# A helical minibinder and a loop of a Staphylococcus transposase family protein

We begin with a 91-residue minibinder that laid its second and third helices against a transposase family protein from Staphylococcus.

Starting design: SIIMIIKKILRYLKYVYKKLKKYDAKKARNFYRSLRKKLIRIMRIYKKEKKEAIRKTKQIRKAVTYFLKKHKKYQKKLKRLLNILLNMLQN

Target, possibly a single domain of the protein: MSNCIAETLEIKDENIILENRVERFSNGYITAKCYFGTLTYTPNHCENCGFPNENHRIVKNGKRQILIKVPKVSEVPTYISLKKQRFLCRQCHSTFVAQSEIVDKHCVISNNTKK

Computed backbone of the complex, before any changes:
């Protein structure tokens, strides 16, 4: 049941949780759809220094929102507003964000200037 | 000696840093500095806190395995040196 929207959007990443929610927007000429989701997981290692995530070495440090364009659904331009989990490594004091091939494969539209 | 093997690891680690910084300077720096800091800490504590020195050495070995998974030559040599250090600490 929770995967119906994921199947419709062909999202195959267990770390992406899609909300049962869609918003429609129009600019007077076309209507677009926007779905909403969160990309998060527990990293096993720091991506920046390689140290293992033991004793809460890697902690959550906010989220970063992006907008990605995916293939049309029912011939309507379709987007996903995706919140990516940010992490802080206490070993090297650097940050990194959650990764997914879905983000790598789709066109990312910068929409994070709104905070 | 334990100090000699740690210094050898630090020299090779600096060499690896120089080779990797052209690909990703931030990650290479963070890897180098994090391992160097832990190795220096091990030098300070190994006589008084043997179990902690062992634990830190194992953490470094895990970081090397993960970070250098696409650079097997560097990974293998660093792991070999770290295994020598670990054996010395355990005996």
């Amino acid at each position: 049941m929770s995967n119906c929207i994921a199947e419709t959007l062909e999202i195959k990443d267990e770390n992406i949780i899609l909300e049962n929610r869609v918003e429609r927007f129009s600019n007077g000429y076309i209507t677009a759809k926007c779905y909403f989701g969160t990309l998060t997981y527990t990293p096993n290692h720091c991506e920046n220094c390689g140290f293992p995530n033991e004793n809460h070495r890697i902690v959550k440090n906010g989220k970063r929102q992006i907008l990605i364009k995916v293939p049309k659904v029912s011939e309507v331009p379709t987007y996903i507003s995706l919140k990516k989990q940010r992490f802080l490594c206490r070993q090297c004091h650097s940050t990194f964000v959650a990764q997914s091939e879905i983000v790598d494969k789709h066109c990312v539209i910068s929409n994070n200037t709104k905070k | 000696s334990i100090i000699m093997i740690i210094k050898k690891i630090l020299r090779y680690l600096k060499y690896v840093y120089k080779k990797l910084k052209k690909y990703d300077a931030k990650k290479a720096r963070n890897f180098y500095r994090s391992l160097r800091k832990k190795l220096i800490r091990i030098m300070r504590i190994y006589k008084k806190e043997k179990k902690e020195a062992i634990r830190k050495t194992k953490q470094i070995r895990k970081a090397v395995t993960y970070f250098l998974k696409k650079h097997k030559k560097y990974q293998k040599k660093l792991k070999r040196l770290l295994n020598i250090l670990l054996n010395m600490l355990q005996n």

The structures and binding outcomes we will look at were all computed, and no experimental measurement stands behind them.

The site centred on a target loop running from His45 to Arg57. From the binder's second helix, Lys27, Asn30 and Phe31 met target Asn48 and Cys49, while Ser34, Leu35 and Lys38 gathered around target Phe51. That helix also reached target Gln91 and Cys92. From the binder's third helix, Gln59 and Lys62 made polar contacts with target Glu54, Ala63 and Phe67 lay against target Gly50 and its neighbours, and Tyr66 hydrogen-bonded to target Glu47.

At each step, a script chose substitutions and applied them to the best design so far.

## 1. M4K/R33K/R55K

With M4K/R33K/R55K, the binder's predicted affinity for the target fell. None of the original residues had a lasting contact with the target, yet the variant could not be placed reliably. The contacts don't explain this, although exchanging hydrophobic Met4 for a charged lysine may have disturbed the binder's own fold. The starting design stayed.

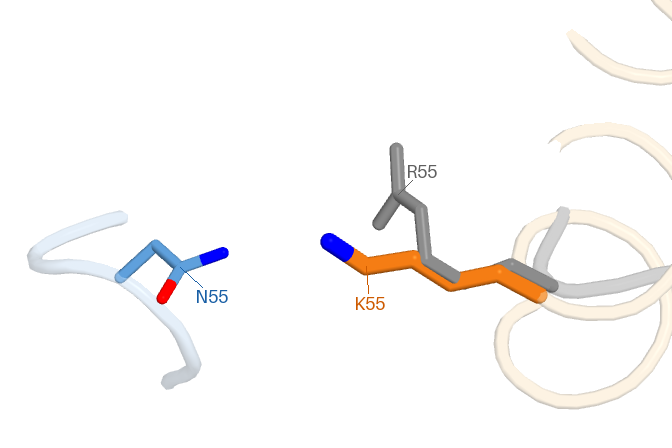
R55K and target Asn55, with the old side chain in gray, the new one in orange and the target residue in blue. Dashes in these pictures mark polar contacts in a single prediction; the text counts only contacts that most of the models share.

## 2. K27S/A63T/F67Y

The binder bearing K27S/A63T/F67Y was predicted to stick to the target far worse than the starting design. Binder Lys27 had rested on target Asn48, Ala63 on target Gly50 and Phe51, and Phe67 along target Asn48 to Gly50. Afterwards, no convincing binding position emerged. Glycine lets a helix come very close, so a branched threonine or tyrosine's extra hydroxyl may have crowded the loop, but we cannot separate the three effects.

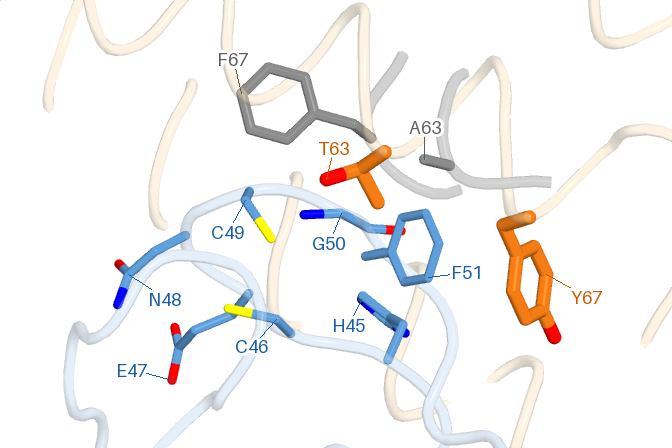
A63T/F67Y beside the target loop from His45 to Phe51.

## 3. K26N

With K26N, computed binding came out much weaker than for the starting design. Binder Lys26 had only grazed target Ser94 and Thr95, but with asparagine the arrangement of the complex became uncertain. Such light contact hardly accounts for the loss. Asparagine suits helices less well than lysine does, so it may have unsettled the second helix.

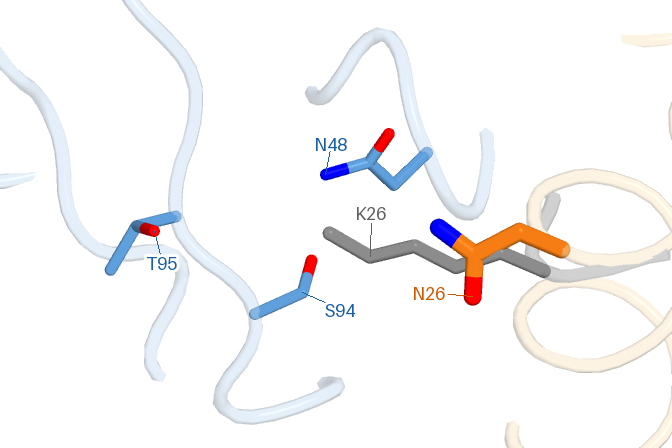
K26N with target Asn48, Ser94 and Thr95.

## 4. F67M

F67M, applied to the starting design, yielded a binder predicted to be tighter. The phenylalanine had covered target Asn48, Cys49 and Gly50; methionine kept those contacts and extended to target Glu47. Binder Tyr66 also settled against that glutamate, while binder Ser34 lost touch with target Gln91. A flexible hydrophobic chain plausibly followed the curve of the loop better than a rigid ring. F67M was carried forward.

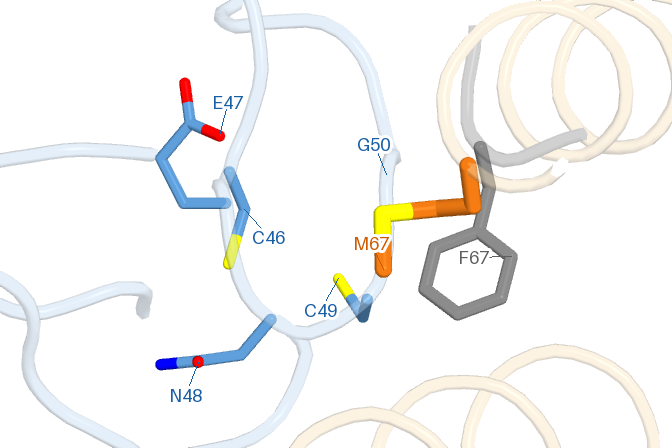
F67M against target residues Cys46 to Gly50.

## 5. K27H/N30Y/L35I

Applied to the F67M design, K27H/N30Y/L35I was predicted to be highly detrimental to binding. Binder Lys27 had been brushing target Glu47 and Asn48, Asn30 had sat against target Asn48 and Cys92, and Leu35 against target Phe51. The variant had no dependable placement. Tyrosine may have been too bulky where two target loops meet, though either accompanying substitution could have contributed.

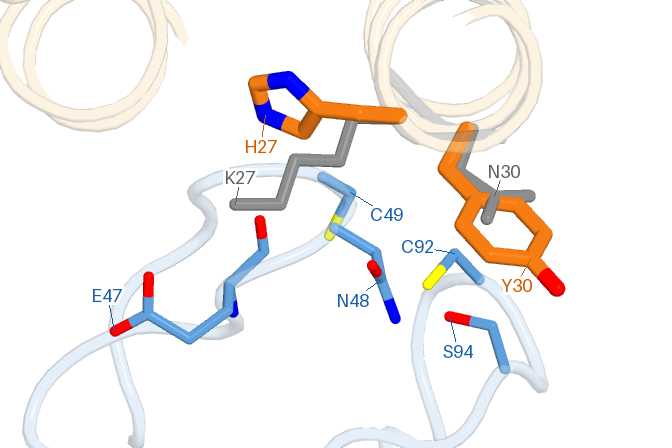
N30Y and K27H, laid onto the earlier design's pose, with target Glu47, Asn48, Cys49, Cys92 and Ser94.

## 6. S34W/K62N/A63Y

For S34W/K62N/A63Y, the prediction was a far worse binder than the best design so far. Binder Ser34 had nestled against target Cys49 and Phe51, and Ala63 against target Gly50 and Phe51, whereas Lys62 only skimmed the loop in this design. No clear binding mode remained. Two small, closely packed side chains had become large aromatics, so crowding around target Phe51 is a reasonable guess.

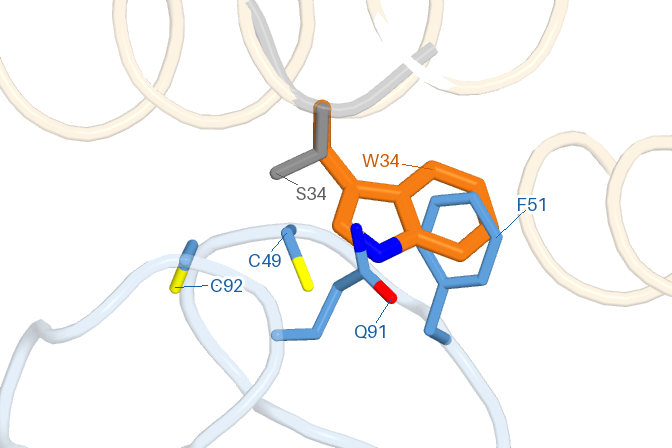
S34W, superimposed on the earlier design's pose, with target Cys49, Phe51, Gln91 and Cys92.

## 7. K27Q/N30T/M67L

With K27Q/N30T/M67L, predicted affinity fell steeply, and the F67M design stayed. Binder Lys27 had been marginal, but Asn30 had spanned target Asn48 and Cys92, and Met67 had followed target Glu47 to Gly50. The variant's position was too uncertain to assign new contacts. Leucine is hydrophobic like methionine but forked, and threonine branches right beside the backbone. Either shape may have fitted poorly.

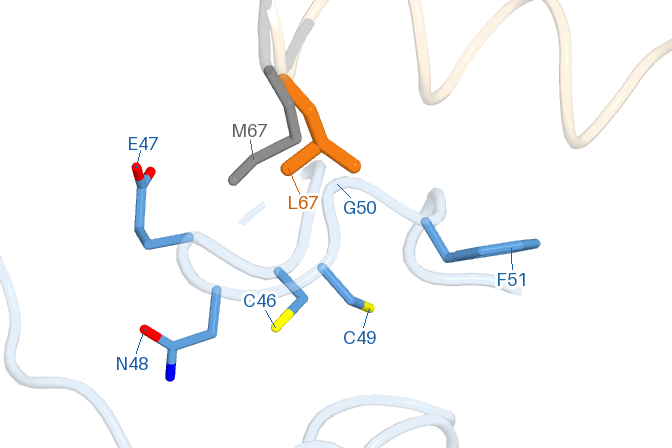
M67L, laid onto the earlier design's pose, beside target Cys46 to Phe51.

## 8. L35V

The binder bearing L35V was predicted to hold the target better than the best design so far. Valine leaned on target Phe51 just as leucine had, and binder Asn30 gained contact with target Cys49. The shorter side chain may have let the helix seat more snugly. Isoleucine, tried with other changes in step 5, offered no such saving in volume. L35V was carried forward with F67M.

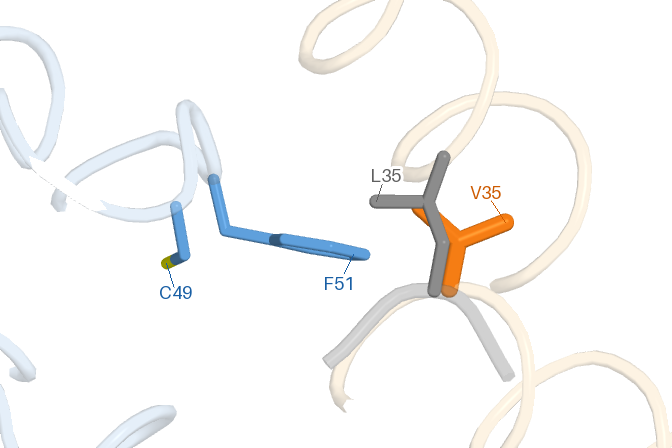
L35V with target Cys49 and Phe51.

## 9. K38E/Q59E/K62S

With K38E/Q59E/K62S, modelled binding came out stronger than for the best design so far. At binder position 38, glutamate retained lysine's contact with target Phe51 and its hydrogen bond to target Gln91, and now also lay against that glutamine. Binder Glu59 stayed on target Phe51, reached Pro52, and traded a hydrogen bond with target Glu54 for a salt bridge with target Arg57. Binder Ser62 still touched target Pro52 but gave up lysine's salt bridge to Glu54.

There were possible costs: binder Glu59 was near target Glu54, and binder Arg55 near target Arg57, both pairs of like charges. A less positive binder face may nevertheless have suited the surroundings of Arg57. All three substitutions were carried forward, with the credit unassigned.

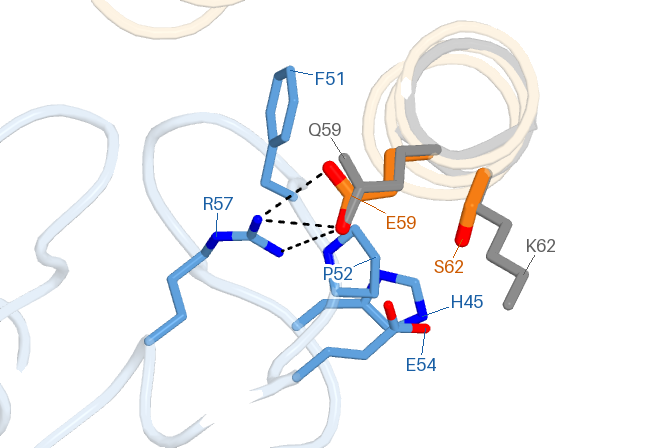
Q59E/K62S with target His45, Phe51, Pro52, Glu54 and Arg57.

## 10. I40T/R41K/E59Q

I40T/R41K/E59Q yielded a binder predicted to be roughly equivalent to the step 9 design, which was retained. Binder positions 40 and 41 made no persistent target contact before or after. Gln59 kept the packing on target Phe51 and Pro52 and replaced the salt bridge with hydrogen bonds to target Glu54 and Arg57. This suggests that a neutral polar side chain could serve about as well as a charged one here.

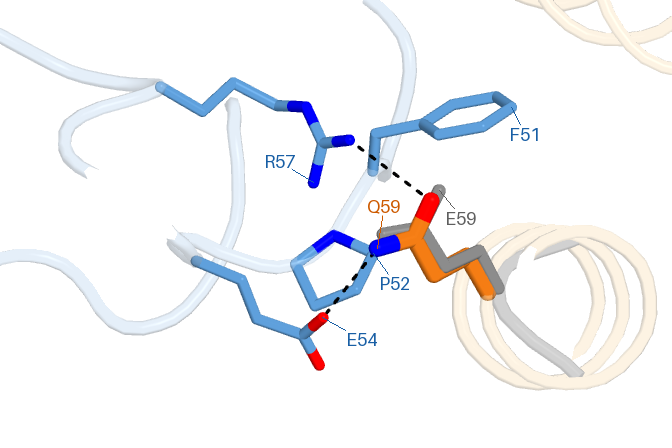
E59Q among target Phe51, Pro52, Glu54 and Arg57.

## 11. K27G/E38D/Y66F

Applied to the best design so far, K27G/E38D/Y66F was predicted to harm binding severely. The binder shifted on the target. Its Phe66, lacking tyrosine's hydroxyl, lost the hydrogen bond and packing with target Glu47 and lay on target His45 and Gly50. The shorter Asp38 kept target Phe51 and the hydrogen bond to target Gln91, but no longer packed against the latter. Binder position 27 remained peripheral, though glycine may have loosened the helix. Any of these could have mattered.

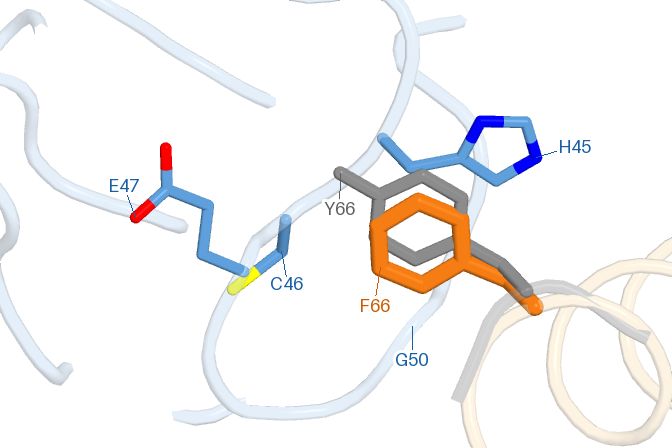
Y66F with target His45, Cys46, Glu47 and Gly50.

## 12. N30D

N30D was, by prediction, probably a neutral change, and it was not kept. Aspartate, nearly the same shape as asparagine, preserved the contacts with target Asn48, Cys49 and Cys92. Both it and binder Lys26 gained hydrogen bonds to target Ser94. Why no benefit? Polar groups must give up water to pair with each other, and that cost may have cancelled the gain.

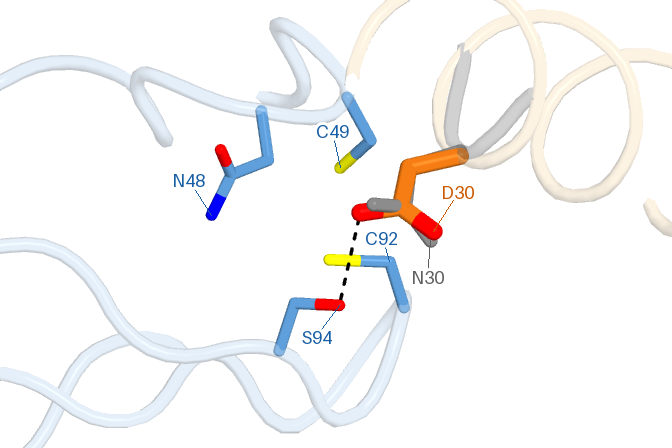
N30D with target Asn48, Cys49, Cys92 and Ser94.

## 13. R55D

With R55D, predicted affinity stayed about where it was. Binder Arg55 had put a positive charge near target Arg57; aspartate removed that pairing but formed no stable contact of its own. The repulsion was presumably mild, as it can be between mobile side chains in water. The step 9 design remained.

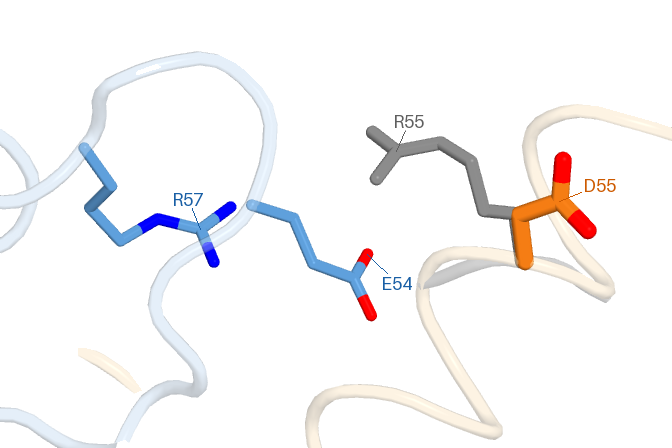
R55D with target Glu54 and Arg57.

## 14. F31I/E38N/S62F

The binder bearing F31I/E38N/S62F was expected to stick far less well than the best design so far. Binder Phe31 had pressed on target Cys49, which isoleucine scarcely reached. Asn38 kept target Phe51 and the hydrogen bond to target Gln91, without packing on the glutamine. Phe62 touched target His45 as well as Pro52.

The effects spread: binder Asn30 lost target Asn48, Ser34 lost target Cys49, and Tyr66 gained target Gly50 but lost its hydrogen bond to Glu47. Together, the substitutions seem to have disturbed the fit along the loop.

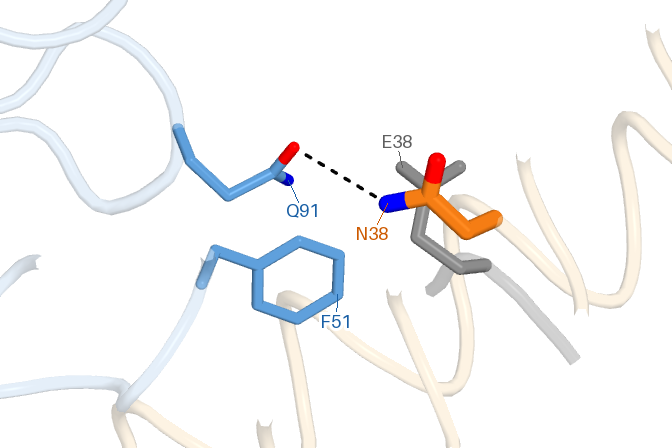
E38N with target Phe51 and Gln91.

## 15. Y66R

With Y66R, computed binding came out weaker than for the best design so far. Tyrosine had lain against target His45 and Glu47 and hydrogen-bonded to the latter. We might expect arginine to pair with that glutamate, but it bonded to the backbone of target Gly50 instead, while staying on His45. Binder Ser62 also lost target Pro52. Tyrosine's rigid ring probably held a hydrogen-bond donor where Glu47 could use it.

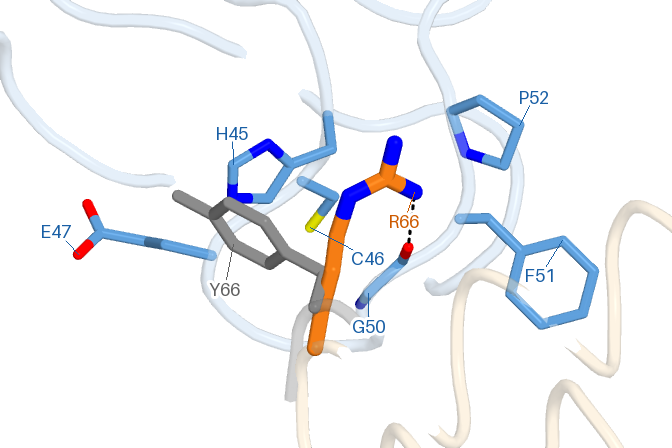
Y66R with target His45, Cys46, Glu47, Gly50, Phe51 and Pro52.

## 16. E38Y/A63Y/Y66N

E38Y/A63Y/Y66N yielded a binder predicted to be much looser than the best design so far. Binder Glu38 had engaged target Phe51 and Gln91, Ala63 target Gly50 and Phe51, and Tyr66 target His45 and Glu47. The variant found no trustworthy position. As in steps 2 and 6, enlarging Ala63 may have caused crowding, and asparagine was probably too short to stand in for Tyr66.

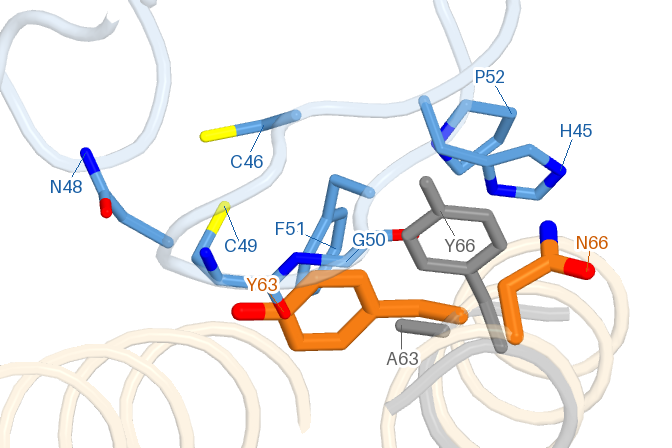
A63Y/Y66N, overlaid on the earlier design's pose, with target loop residues including His45, Gly50 and Phe51.

## The overall best and what this target wants

The overall best was the step 9 design, carrying L35V/K38E/Q59E/K62S/F67M. It was predicted to bind far better than the start, with a confidently modelled interface.

Final design: SIIMIIKKILRYLKYVYKKLKKYDAKKARNFYRSVRKELIRIMRIYKKEKKEAIRKTKEIRSAVTYMLKKHKKYQKKLKRLLNILLNMLQN

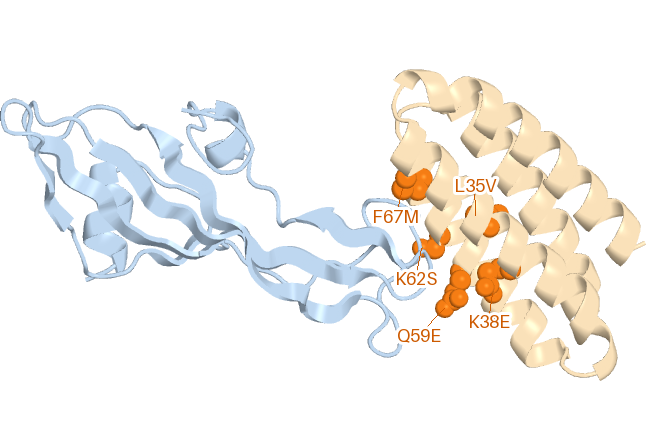
The whole final complex, with the target pale blue, the binder pale orange and the side chains that differ from the start as orange spheres.

The predictions favored a close fit around the target loop from His45 to Pro52. Around target Phe51, that meant compact binder side chains: Ser34, Val35 and Ala63. Along the rest of the loop, they favored flexible, hydrophobic Met67 and the ring and hydroxyl of Tyr66, with binder Phe31 on target Cys49 and asparagine or aspartate at position 30. Single substitutions supported the choices at binder positions 30, 35, 66 and 67; the others rest on combined changes.

At the polar edge, the predictions favored binder Glu38, Glu59 and Ser62 as a group, with glutamine apparently comparable at 59 and the charge at 55 mattering little. They argued against bulky residues at binder positions 30, 34 and 63, although these were never tested alone, and against giving up the hydrogen bond to target Glu47. They also favored keeping helix-friendly residues at the margin, where even lightly touching Lys26 was costly to exchange for asparagine.